The surface this nanobody covers is a patch of helices and a connecting loop on a dinitrogenase iron-molybdenum cofactor biosynthesis protein from Bacillota, possibly one domain of a larger chain. The patch is uncharged, with a phenylalanine and an isoleucine among many alanines and small polar side chains. All structures and binding outcomes here are predictions from a computer model, and none has been measured.

The target sequence is: MLIAVSAFGKNQDSEVNPRLGRCEYFVLYDTDTDKYSSIDNTGRFSQGAAGIATASLLSNQKVQVVITGNIGPNAYTALEAAGIEVFTGAKGTAQDVIKDYQKDLLSKANAPNVGPHGR

The starting binder is: QVQLQESGGGLVQAGGSLRLSCAASGSVSENNPMGWYRQAPGKQREFVAISAGKFSFYAGSVKGRFTISRDNAKNTVYLQMNSLEPEDTAVYYCNVLAGVTEYWGQGTQVTVSA

A model of the two together, with the target as the first chain:
Amino acid sequence: MLIAVSAFGKNQDSEVNPRLGRCEYFVLYDTDTDKYSSIDNTGRFSQGAAGIATASLLSNQKVQVVITGNIGPNAYTALEAAGIEVFTGAKGTAQDVIKDYQKDLLSKANAPNVGPHGR
Amino acid sequence: QVQLQESGGGLVQAGGSLRLSCAASGSVSENNPMGWYRQAPGKQREFVAISAGKFSFYAGSVKGRFTISRDNAKNTVYLQMNSLEPEDTAVYYCNVLAGVTEYWGQGTQVTVSA
């Protein structure tokens, strides 16, 4: 299972970036191999549609779970349609929040928790 | 590199319809988001619609009236604009996100007369 964390940096010890569509990187964790990797969030370069472009990127990478701070309505709709589970309110490092997820300590998003464009 | 060629703009009466087309050259696939933006005189360019993978999304002001579609074999995105209003008057720009670079078309003028 592939888990993505919105992050300021590429490494497992990078801080969570609370903004899903505008984060610099996704730190990826593969639960089957216990390996970390990263991708650049190219969706952040989309003017006015970063959340949607980001959701498409994660879907193309076959991400199944995304962990972030906040999610807006457009990104939430896209991720839900892609079958990607979203966990919000995450703080700390990418590895910390992945551990929190695996311990069932994070809240699954059932609705957006910020307005459009992360506001 | 990507180049975008827009077509289909013009003058139409309120309530009418137009179909915009945008053909992309270069390395573009269904995984590269393509979209439409517009800029009216004196206003900032605003998002209209985007096609990203299997998903299509719309600005609230055009939802239900405009439809984006994509022909991946032709690397072409379309914008069907129905029930046009004078407020839809703008230069319409196609764009594609290819990696870290957004590419933009030259724009096509849409003018909706009362």
């Amino acid at each position: 299972m592939l888990i993505a964390v919105s992050a300021f940096g590429k490494n497992q010890d990078s801080e969570v970036n609370p903004r899903l569509g505008r984060c610099e990187y996704f730190v990826l964790y593969d639960t089957d191999t216990d390996k970390y990797s990263s991708i650049d969030n190219t969706g952040r370069f989309s003017q006015g549609a970063a959340g949607i472009a980001t959701a498409s990127l994660l879907s193309n990478q076959k991400v199944q779970v995304v962990i972030t701070g906040n999610i807006g309505p457009n990104a939430y709709t896209a991720l839900e349609a892609a079958g990607i589970e979203v966990f919000t309110g995450a703080k700390g490092t990418a590895q910390d929040v992945i551990k929190d997820y695996q311990k069932d300590l994070l809240s699954k998003a059932n609705a957006p928790n910020v307005g459009p464009h992360g506001r | 590199q990507v180049q975008l060629q827009e077509s289909g703009g013009g003058l139409v009466q309120a309530g009418g319809s137009l179909r915009l087309s945008c053909a992309a050259s270069g390395s573009v696939s269904e995984n590269n988001p393509m979209g439409w933006y517009r800029q009216a005189p004196g206003k900032q360019r605003e998002f209209v619609a985007i096609s990203a993978g299997k998903f299509s999304f719309y600005a609230g002001s055009v939802k239900g009236r405009f439809t984006i579609s994509r022909d991946n074999a032709k690397n072409t995105v379309y914008l069907q604009m129905n029930s046009l209003e004078p407020e839809d008057t703008a230069v319409y720009y196609c764009n594609v996100l290819a990696g870290v670079t957004e590419y933009w078309g030259q724009g096509t003028q849409v003018t909706v007369s009362a």

Residues are numbered sequentially along each chain, not by an antibody scheme. CDR1, CDR2 and CDR3 are the binder's variable loops. Each trial makes substitutions in the incumbent, the best binder so far, and is compared with it.

What happens when Ile50Leu is paired with Val100Pro? The binder's Ile50, in CDR2, rests against the target's Ile52, and Val100, in CDR3, against the target's Phe45. Predicted affinity decreases, and the starting design stays. The model finds no reliable placement for the variant. Both substitutions keep a hydrophobic side chain, so shape or backbone flexibility may be the issue.

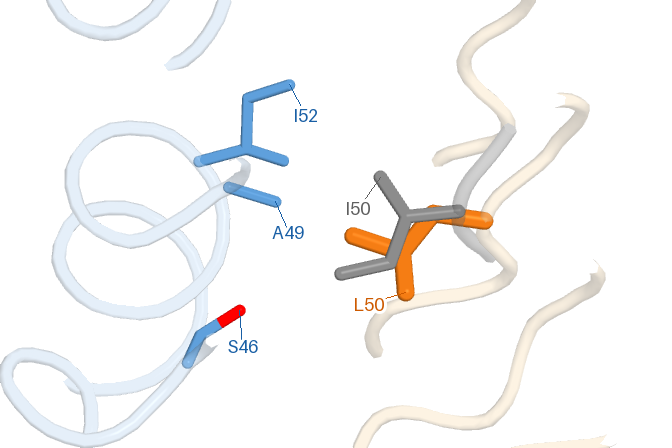
Ile50Leu near target Ser46, Ala49 and Ile52, with the old side chain gray, the new one orange and target residues blue. Only one of the repeated predictions is pictured each time, with dashes for its possible hydrogen bonds; the text follows the consensus of the predictions, so the two can differ.

Can the interface take Pro33Asp, Phe55Thr and Phe57Gln together? Pro33 in CDR1 touches the target's Ala53. In CDR2, Phe55 covers target Ala81 and Ala82, while Phe57 covers target Ile52, Thr77 and Ala78. Predicted affinity decreases, with no dependable pose. Polar side chains probably make poor replacements for rings on such a nonpolar surface.

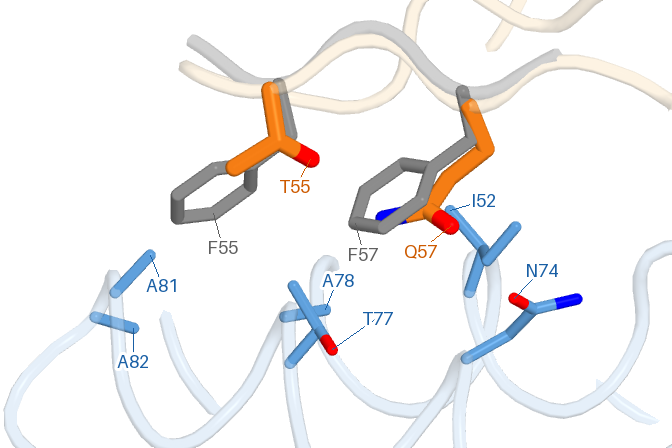
Phe57Gln and Phe55Thr, overlaid on the incumbent's pose, by target Ile52, Thr77, Ala78, Ala81 and Ala82.

What about Lys54Tyr, Phe57Tyr and Glu102His? Lys54 in CDR2 has no lasting contact, and Phe57 lies on target Ile52, Thr77 and Ala78. Glu102 in CDR3 touches target Ser46 and hydrogen-bonds to the backbone of target Gln47. The result is a decrease in predicted affinity and an uncertain placement. Histidine may not reproduce the glutamate's bond, but any of the three could be responsible.

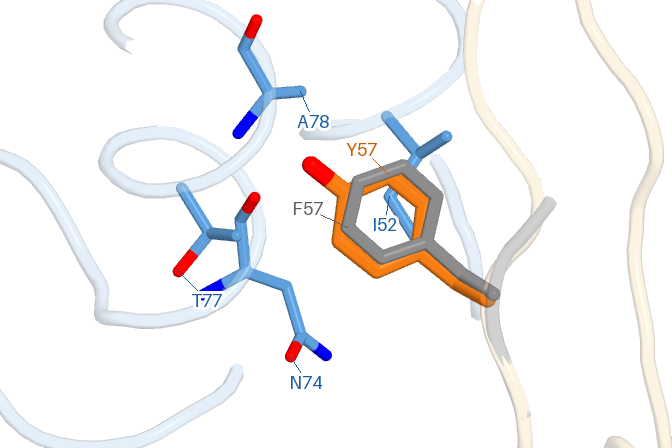
Phe57Tyr, overlaid on the incumbent's pose, by target Ile52, Asn74, Thr77 and Ala78.

How do Asn31Asp, Ile50Val and Phe55Tyr fare? Asn31 in CDR1 hydrogen-bonds to the target's Asn60, while Ile50 meets target Ile52 and Phe55 meets target Ala81 and Ala82. Predicted affinity decreases, and no clear pose emerges. Modest changes may add up here: a new charge, a shorter hydrophobic side chain and a hydroxyl near alanines.

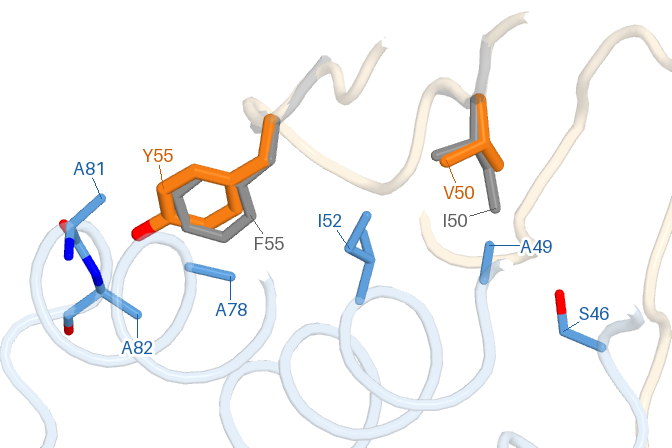
Phe55Tyr and Ile50Val, overlaid on the incumbent's pose, by target Ile52, Ala81 and Ala82.

Does Phe55Tyr behave differently alongside Ile50Ser? The old residues are again those facing target Ala81, Ala82 and Ile52. Here too predicted affinity decreases, without a trustworthy pose. Serine offers little nonpolar surface to the target's isoleucine, although the tyrosine, shared with the previous trial, is also a suspect.

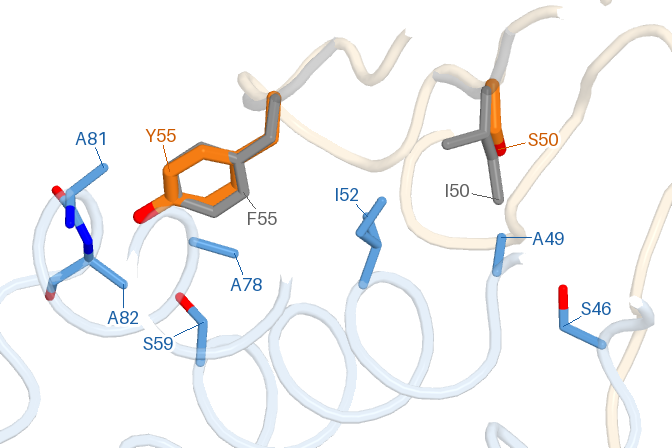
Phe55Tyr and Ile50Ser, overlaid on the incumbent's pose, by target Ile52, Ala81 and Ala82.

What does Asn31Leu do in company with Val100Pro? Asn31 supplies a hydrogen bond to target Asn60, and Val100 leans on target Phe45. Predicted affinity increases, and this variant becomes the incumbent. Leu31 lies against Asn60 without the hydrogen bond, and Pro100 keeps the contact with Phe45. Proline stacks well on aromatic rings and may steady CDR3, though the credit cannot be divided. Its acceptance here casts suspicion on Ile50Leu in the first trial.

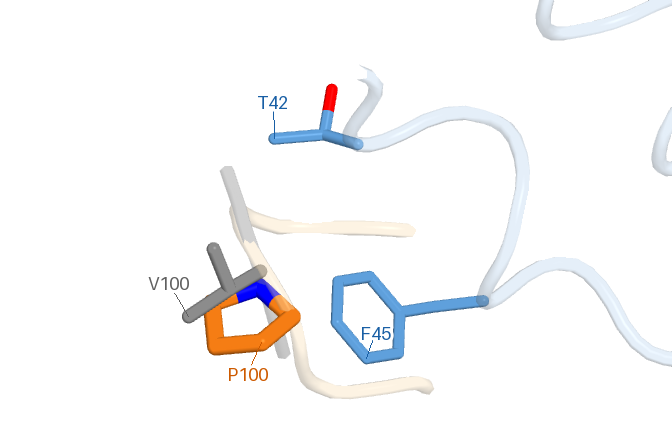
Val100Pro beside target Thr42 and Phe45.

Is there room for Phe55Leu and Leu97Ile? Phe55 sits over target Ala81 and Ala82, and Leu97 in CDR3 presses on target Phe45. Predicted affinity decreases sharply, and the model cannot place the binder with confidence. Isoleucine branches closer to the backbone than leucine and may fit Phe45 poorly, while removing the ring at position 55 could also cost packing.

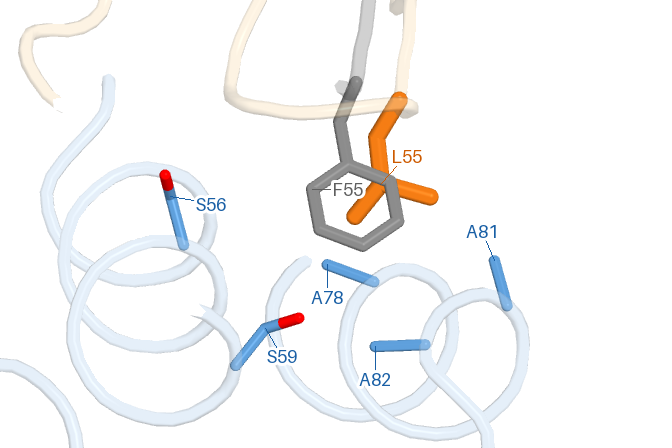
Phe55Leu near target Ala78, Ala81 and Ala82.

Suppose Phe55Leu comes with Gly53Ser instead? The binder's Gly53, in CDR2, only grazes the target's Ser56, and Phe55 covers the same alanines. An increase in predicted affinity makes this the new incumbent. Ser53 nestles against target Ser56 and hydrogen-bonds to its backbone, its side chain and target Asn60, while Leu55 keeps Ala81 but not Ala82. The polar bonds plausibly drive the gain. Either they offset the smaller leucine, or Leu97Ile was the main trouble in the previous trial.

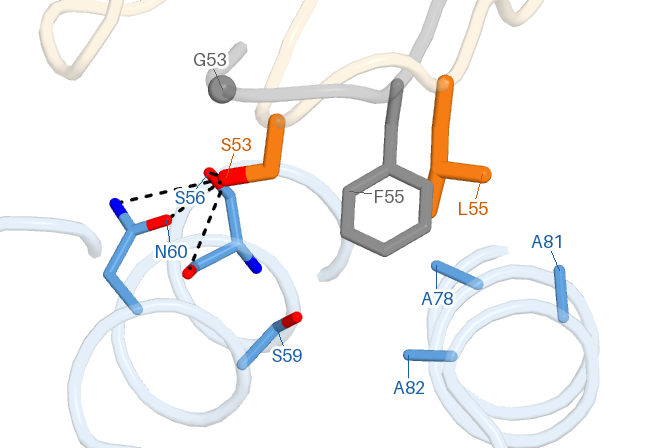
Phe55Leu and Gly53Ser by target Ser56, Asn60, Ala81 and Ala82.

What follows from Leu31Thr with Glu102His? Leu31 touches target Asn60. Glu102 now lies along target Phe45, Ser46 and Gln47, hydrogen-bonding to both the backbone and side chain of Gln47. Predicted affinity decreases steeply, leaving no reliable pose. Glu102His has now appeared in two losing variants, which suggests that the carboxylate matters, though neither isolates it.

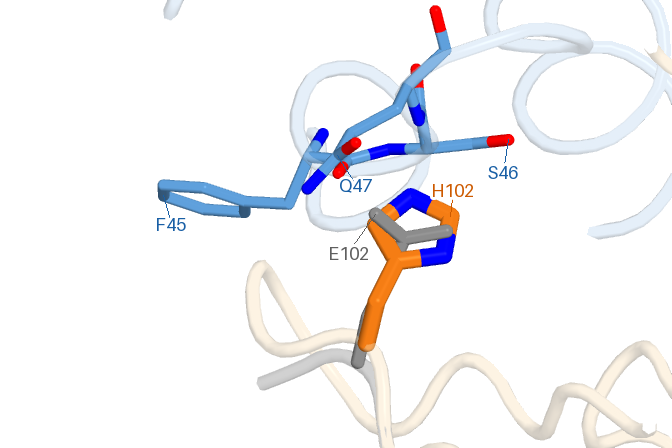
Glu102His, overlaid on the incumbent's pose, by target Phe45, Ser46 and Gln47.

How does the binder respond to Lys54His and Leu55Phe? Lys54 makes no consistent contact, and Leu55 touches target Ala81. Predicted affinity is essentially unchanged, so the incumbent stays. His54 reaches target Ser59, Phe55 spreads over target Ala55, Ser56, Ala78 and Ala82, and Phe57 picks up target Asn74. However, the binder's Ser53 loses its hold on target Ser56, so gains and losses appear to cancel.

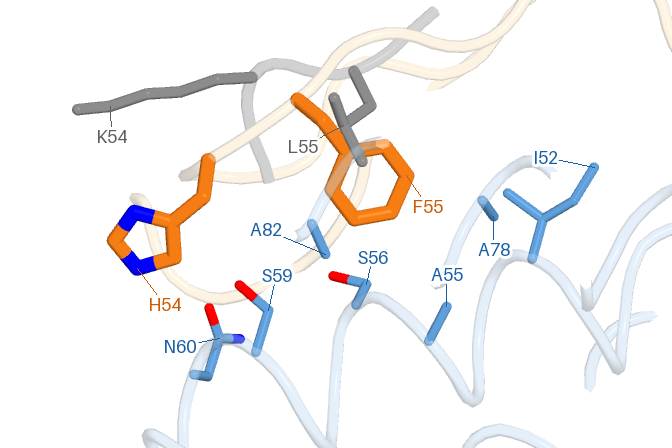
Leu55Phe and Lys54His by target Ala55, Ser56, Ser59, Ala78 and Ala82.

Where do Phe57Trp and Leu97Glu lead? Phe57 occupies the patch formed by target Ile52, Thr77 and Ala78, and Leu97 contacts target Phe45. There is a large decrease in predicted affinity, and the pose is unresolved. Tryptophan may be too bulky for its site, and glutamate puts a charge where a hydrophobic side chain met a ring.

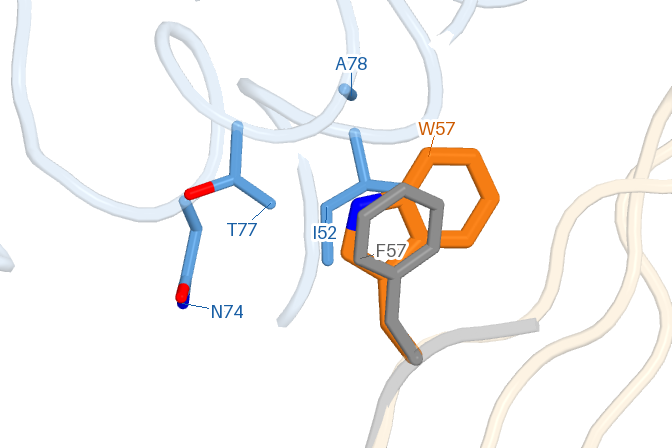
Phe57Trp, overlaid on the incumbent's pose, by target Ile52, Thr77 and Ala78.

What if Ser53Val is combined with Pro100Phe? The binder's Ser53 hydrogen-bonds to target Ser56 and Asn60, and Pro100 rests on target Phe45. Predicted affinity decreases greatly, with no convincing placement. Valine lacks the hydroxyl and adds bulk where glycine and serine both fit. Phenylalanine may likewise crowd a site that accepts valine and proline.

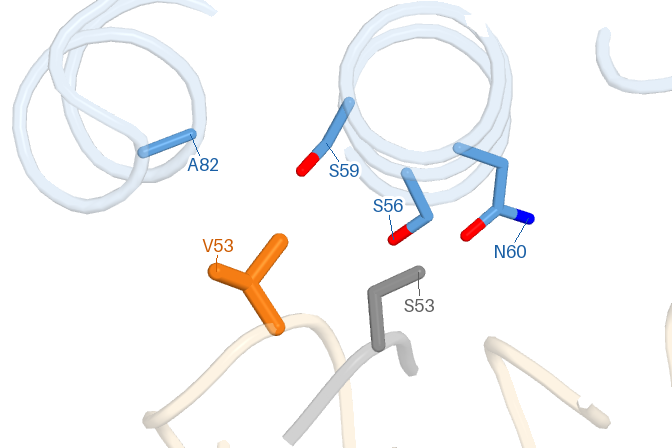
Ser53Val near target Ser56, Ser59 and Asn60.

Can CDR3 accommodate Leu97Tyr and Gly99Glu? Leu97 lies against target Phe45, while Gly99 just brushes target Thr42 and Phe45. Predicted affinity decreases markedly, and the model settles on no pose. Both replacements are larger and more polar, and losing glycine may also restrict how the loop bends around Phe45.

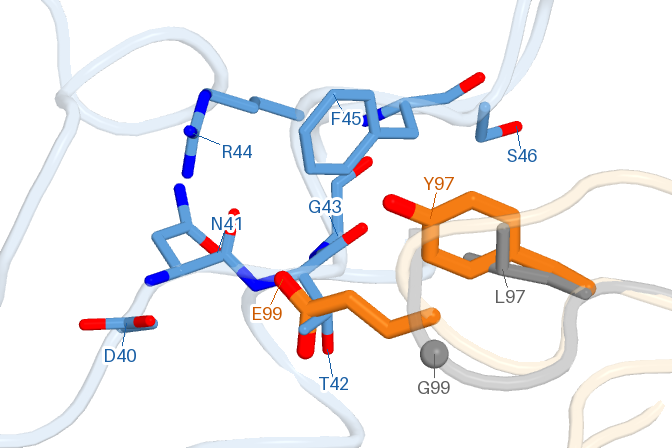
Leu97Tyr and Gly99Glu, overlaid on the incumbent's pose, by target Thr42, Arg44 and Phe45.

What is the effect of two positive charges, Phe57Arg and Glu102Lys? Phe57 covers target Ile52, Thr77 and Ala78, and Glu102 bonds to target Gln47 beside Phe45 and Ser46. Predicted affinity decreases by a wide margin, and the placement is unreliable. Neither contact patch offers an acidic partner, and lysine's side chain cannot accept hydrogen bonds as glutamate's does.

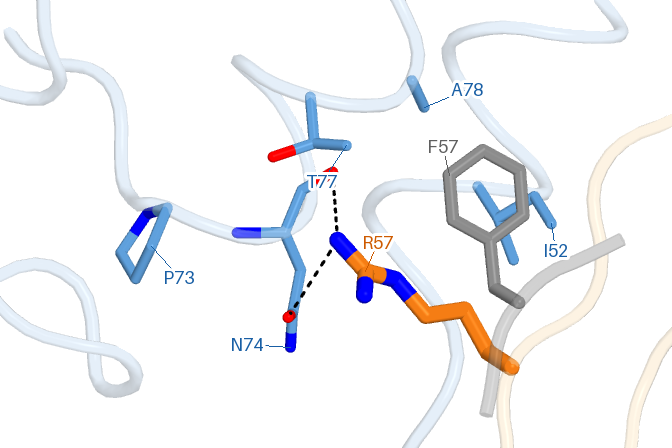
Phe57Arg near target Ile52, Asn74, Thr77 and Ala78.

What comes of Ser53Gly, Leu55Phe and Ser56Arg, all in CDR2? Ser53 bonds to target Ser56 and Asn60, Leu55 touches target Ala81, and the binder's own Ser56 has no regular partner. Predicted affinity increases greatly, and all three are carried forward. Gly53 only skims target Asn60, but the backbone of the binder's Ala52 now hydrogen-bonds to it. Phe55 lies on target Ala55, Ser56 and Ser59, and the framework's Phe47 moves from target Ala49 to Ile52.

Because two substitutions are reversions, this design differs from the earlier Asn31Leu and Val100Pro incumbent only by Ser56Arg, which therefore accounts for the advance over it. Yet Arg56 holds no persistent contact with the target. The contacts do not explain its effect, though it may reshape CDR2.

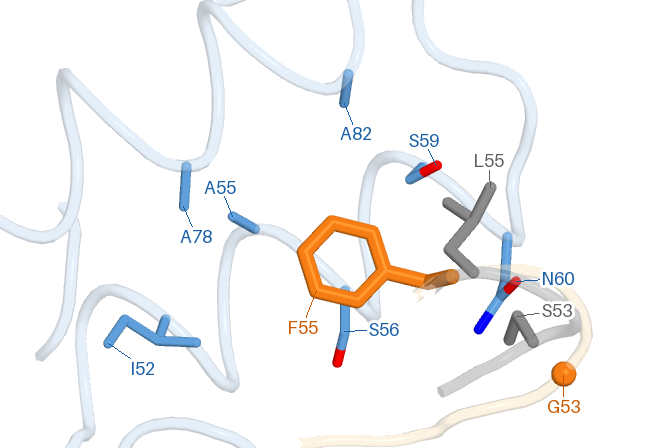
Leu55Phe and Ser53Gly, with the old binder overlaid on the new pose, by target Ala55, Ser56, Ser59 and Asn60.

How do Ile50Met and Phe55Gly compare with this incumbent? Ile50 meets target Ile52, and Phe55 lies across target Ala55, Ser56 and Ser59. They bring a steep decrease in predicted affinity and no dependable pose. Glycine removes the whole ring, probably leaving that helix face uncovered, and flexible methionine may pack less snugly than isoleucine.

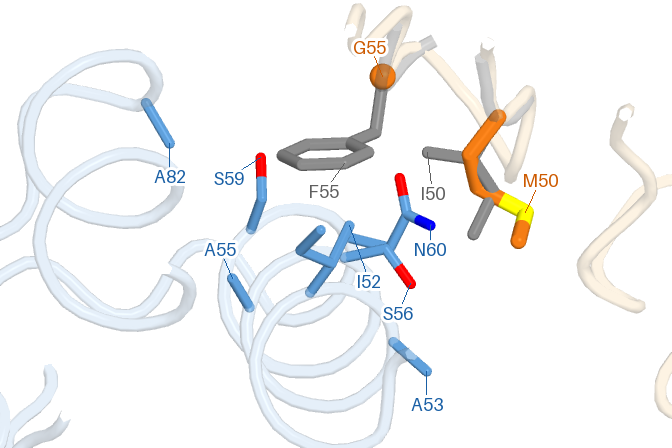
Phe55Gly and Ile50Met, overlaid on the incumbent's pose, by target Ile52, Ala55, Ser56 and Ser59.

What happens with Ala52Tyr and Phe55Leu? The binder's Ala52 bonds through its backbone to target Asn60, and Phe55 contacts target Ala55, Ser56 and Ser59. Predicted affinity decreases sharply. The binder shifts, with Tyr52 against target Ile52, Ser56 and Ala78, and Leu55 against target Thr77. Pro33 and Phe47 find new partners, but the Ala52 bond disappears, Leu31 leaves target Asn60 and Phe57 leaves target Ala78. Since leucine has been tolerated at position 55, the likelier cause is the bulky tyrosine displacing the loop.

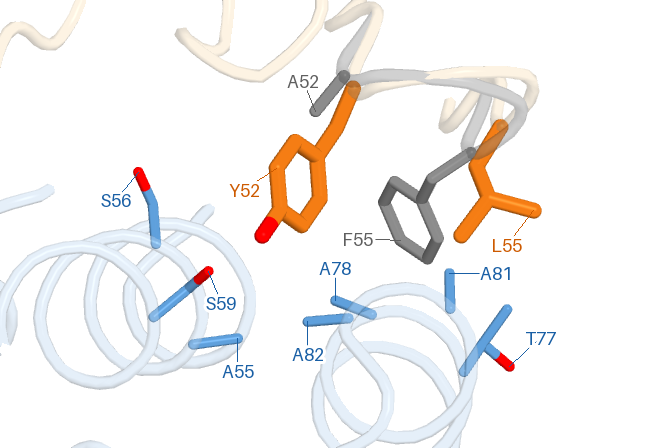
Phe55Leu and Ala52Tyr, with the old binder overlaid on the new pose, by target Ser56, Thr77 and Ala78.

What does Lys54His do when joined by Tyr58Glu? Lys54 now lightly touches target Asn60, while Tyr58 in CDR2 has no stable contact. Predicted affinity increases, and both substitutions are kept. His54 hydrogen-bonds to the backbone and side chain of target Ser59, and to target Asn60 through its own side chain and backbone. Phe47 regains target Ala49, and Ile50 touches target Ala53. Histidine can both donate and accept hydrogen bonds, which suits these polar partners. Still, it brought no net gain in its earlier setting, and Glu58 could contribute despite making no steady contact.

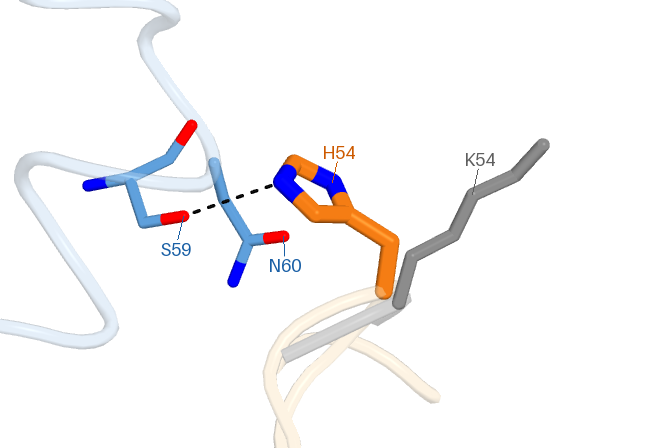
Lys54His beside target Ser59 and Asn60.

This last incumbent is the best design overall, with a confidently modelled interface and far higher predicted affinity than the start. It carries Asn31Leu, Lys54His, Ser56Arg, Tyr58Glu and Val100Pro.

Its sequence is: QVQLQESGGGLVQAGGSLRLSCAASGSVSELNPMGWYRQAPGKQREFVAISAGHFRFEAGSVKGRFTISRDNAKNTVYLQMNSLEPEDTAVYYCNVLAGPTEYWGQGTQVTVSA

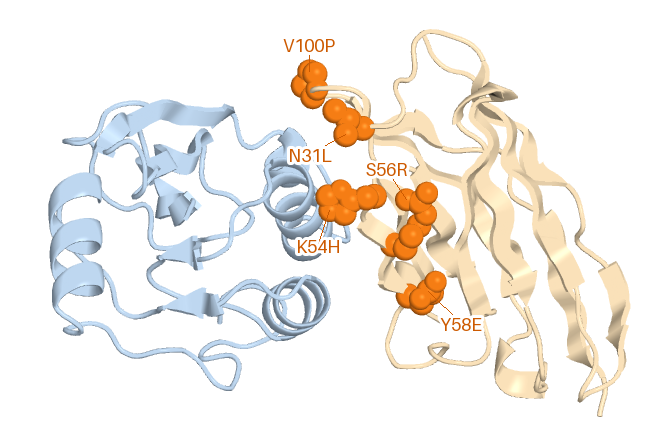
The final complex, with the target pale blue, the binder pale orange and side chains that differ from the start as orange spheres.

For this target, the predictions favor hydrophobic packing in the middle with hydrogen bonds at the edges. On the binder, Phe55 and Phe57 cover the alanine-rich helices, Phe47 and Ile50 meet target Ala49, Ile52 and Ala53, and Leu97 and Pro100 lie against target Phe45. At one edge, Glu102 bonds to the backbone of target Gln47. At the other, His54 and the backbone of a small Ala52 engage target Ser59 and Asn60, with Leu31 alongside. Arg56 is favored too, for reasons the contacts leave open.

The predictions argue against bulk at binder positions 52 and 53, and against polar or charged replacements for the packing residues. Every variant that alters Ile50, Phe57, Leu97 or Glu102 loses predicted affinity, even when the change looks conservative. Those changes always come with others, so keeping these four is a sensible default rather than a proven requirement.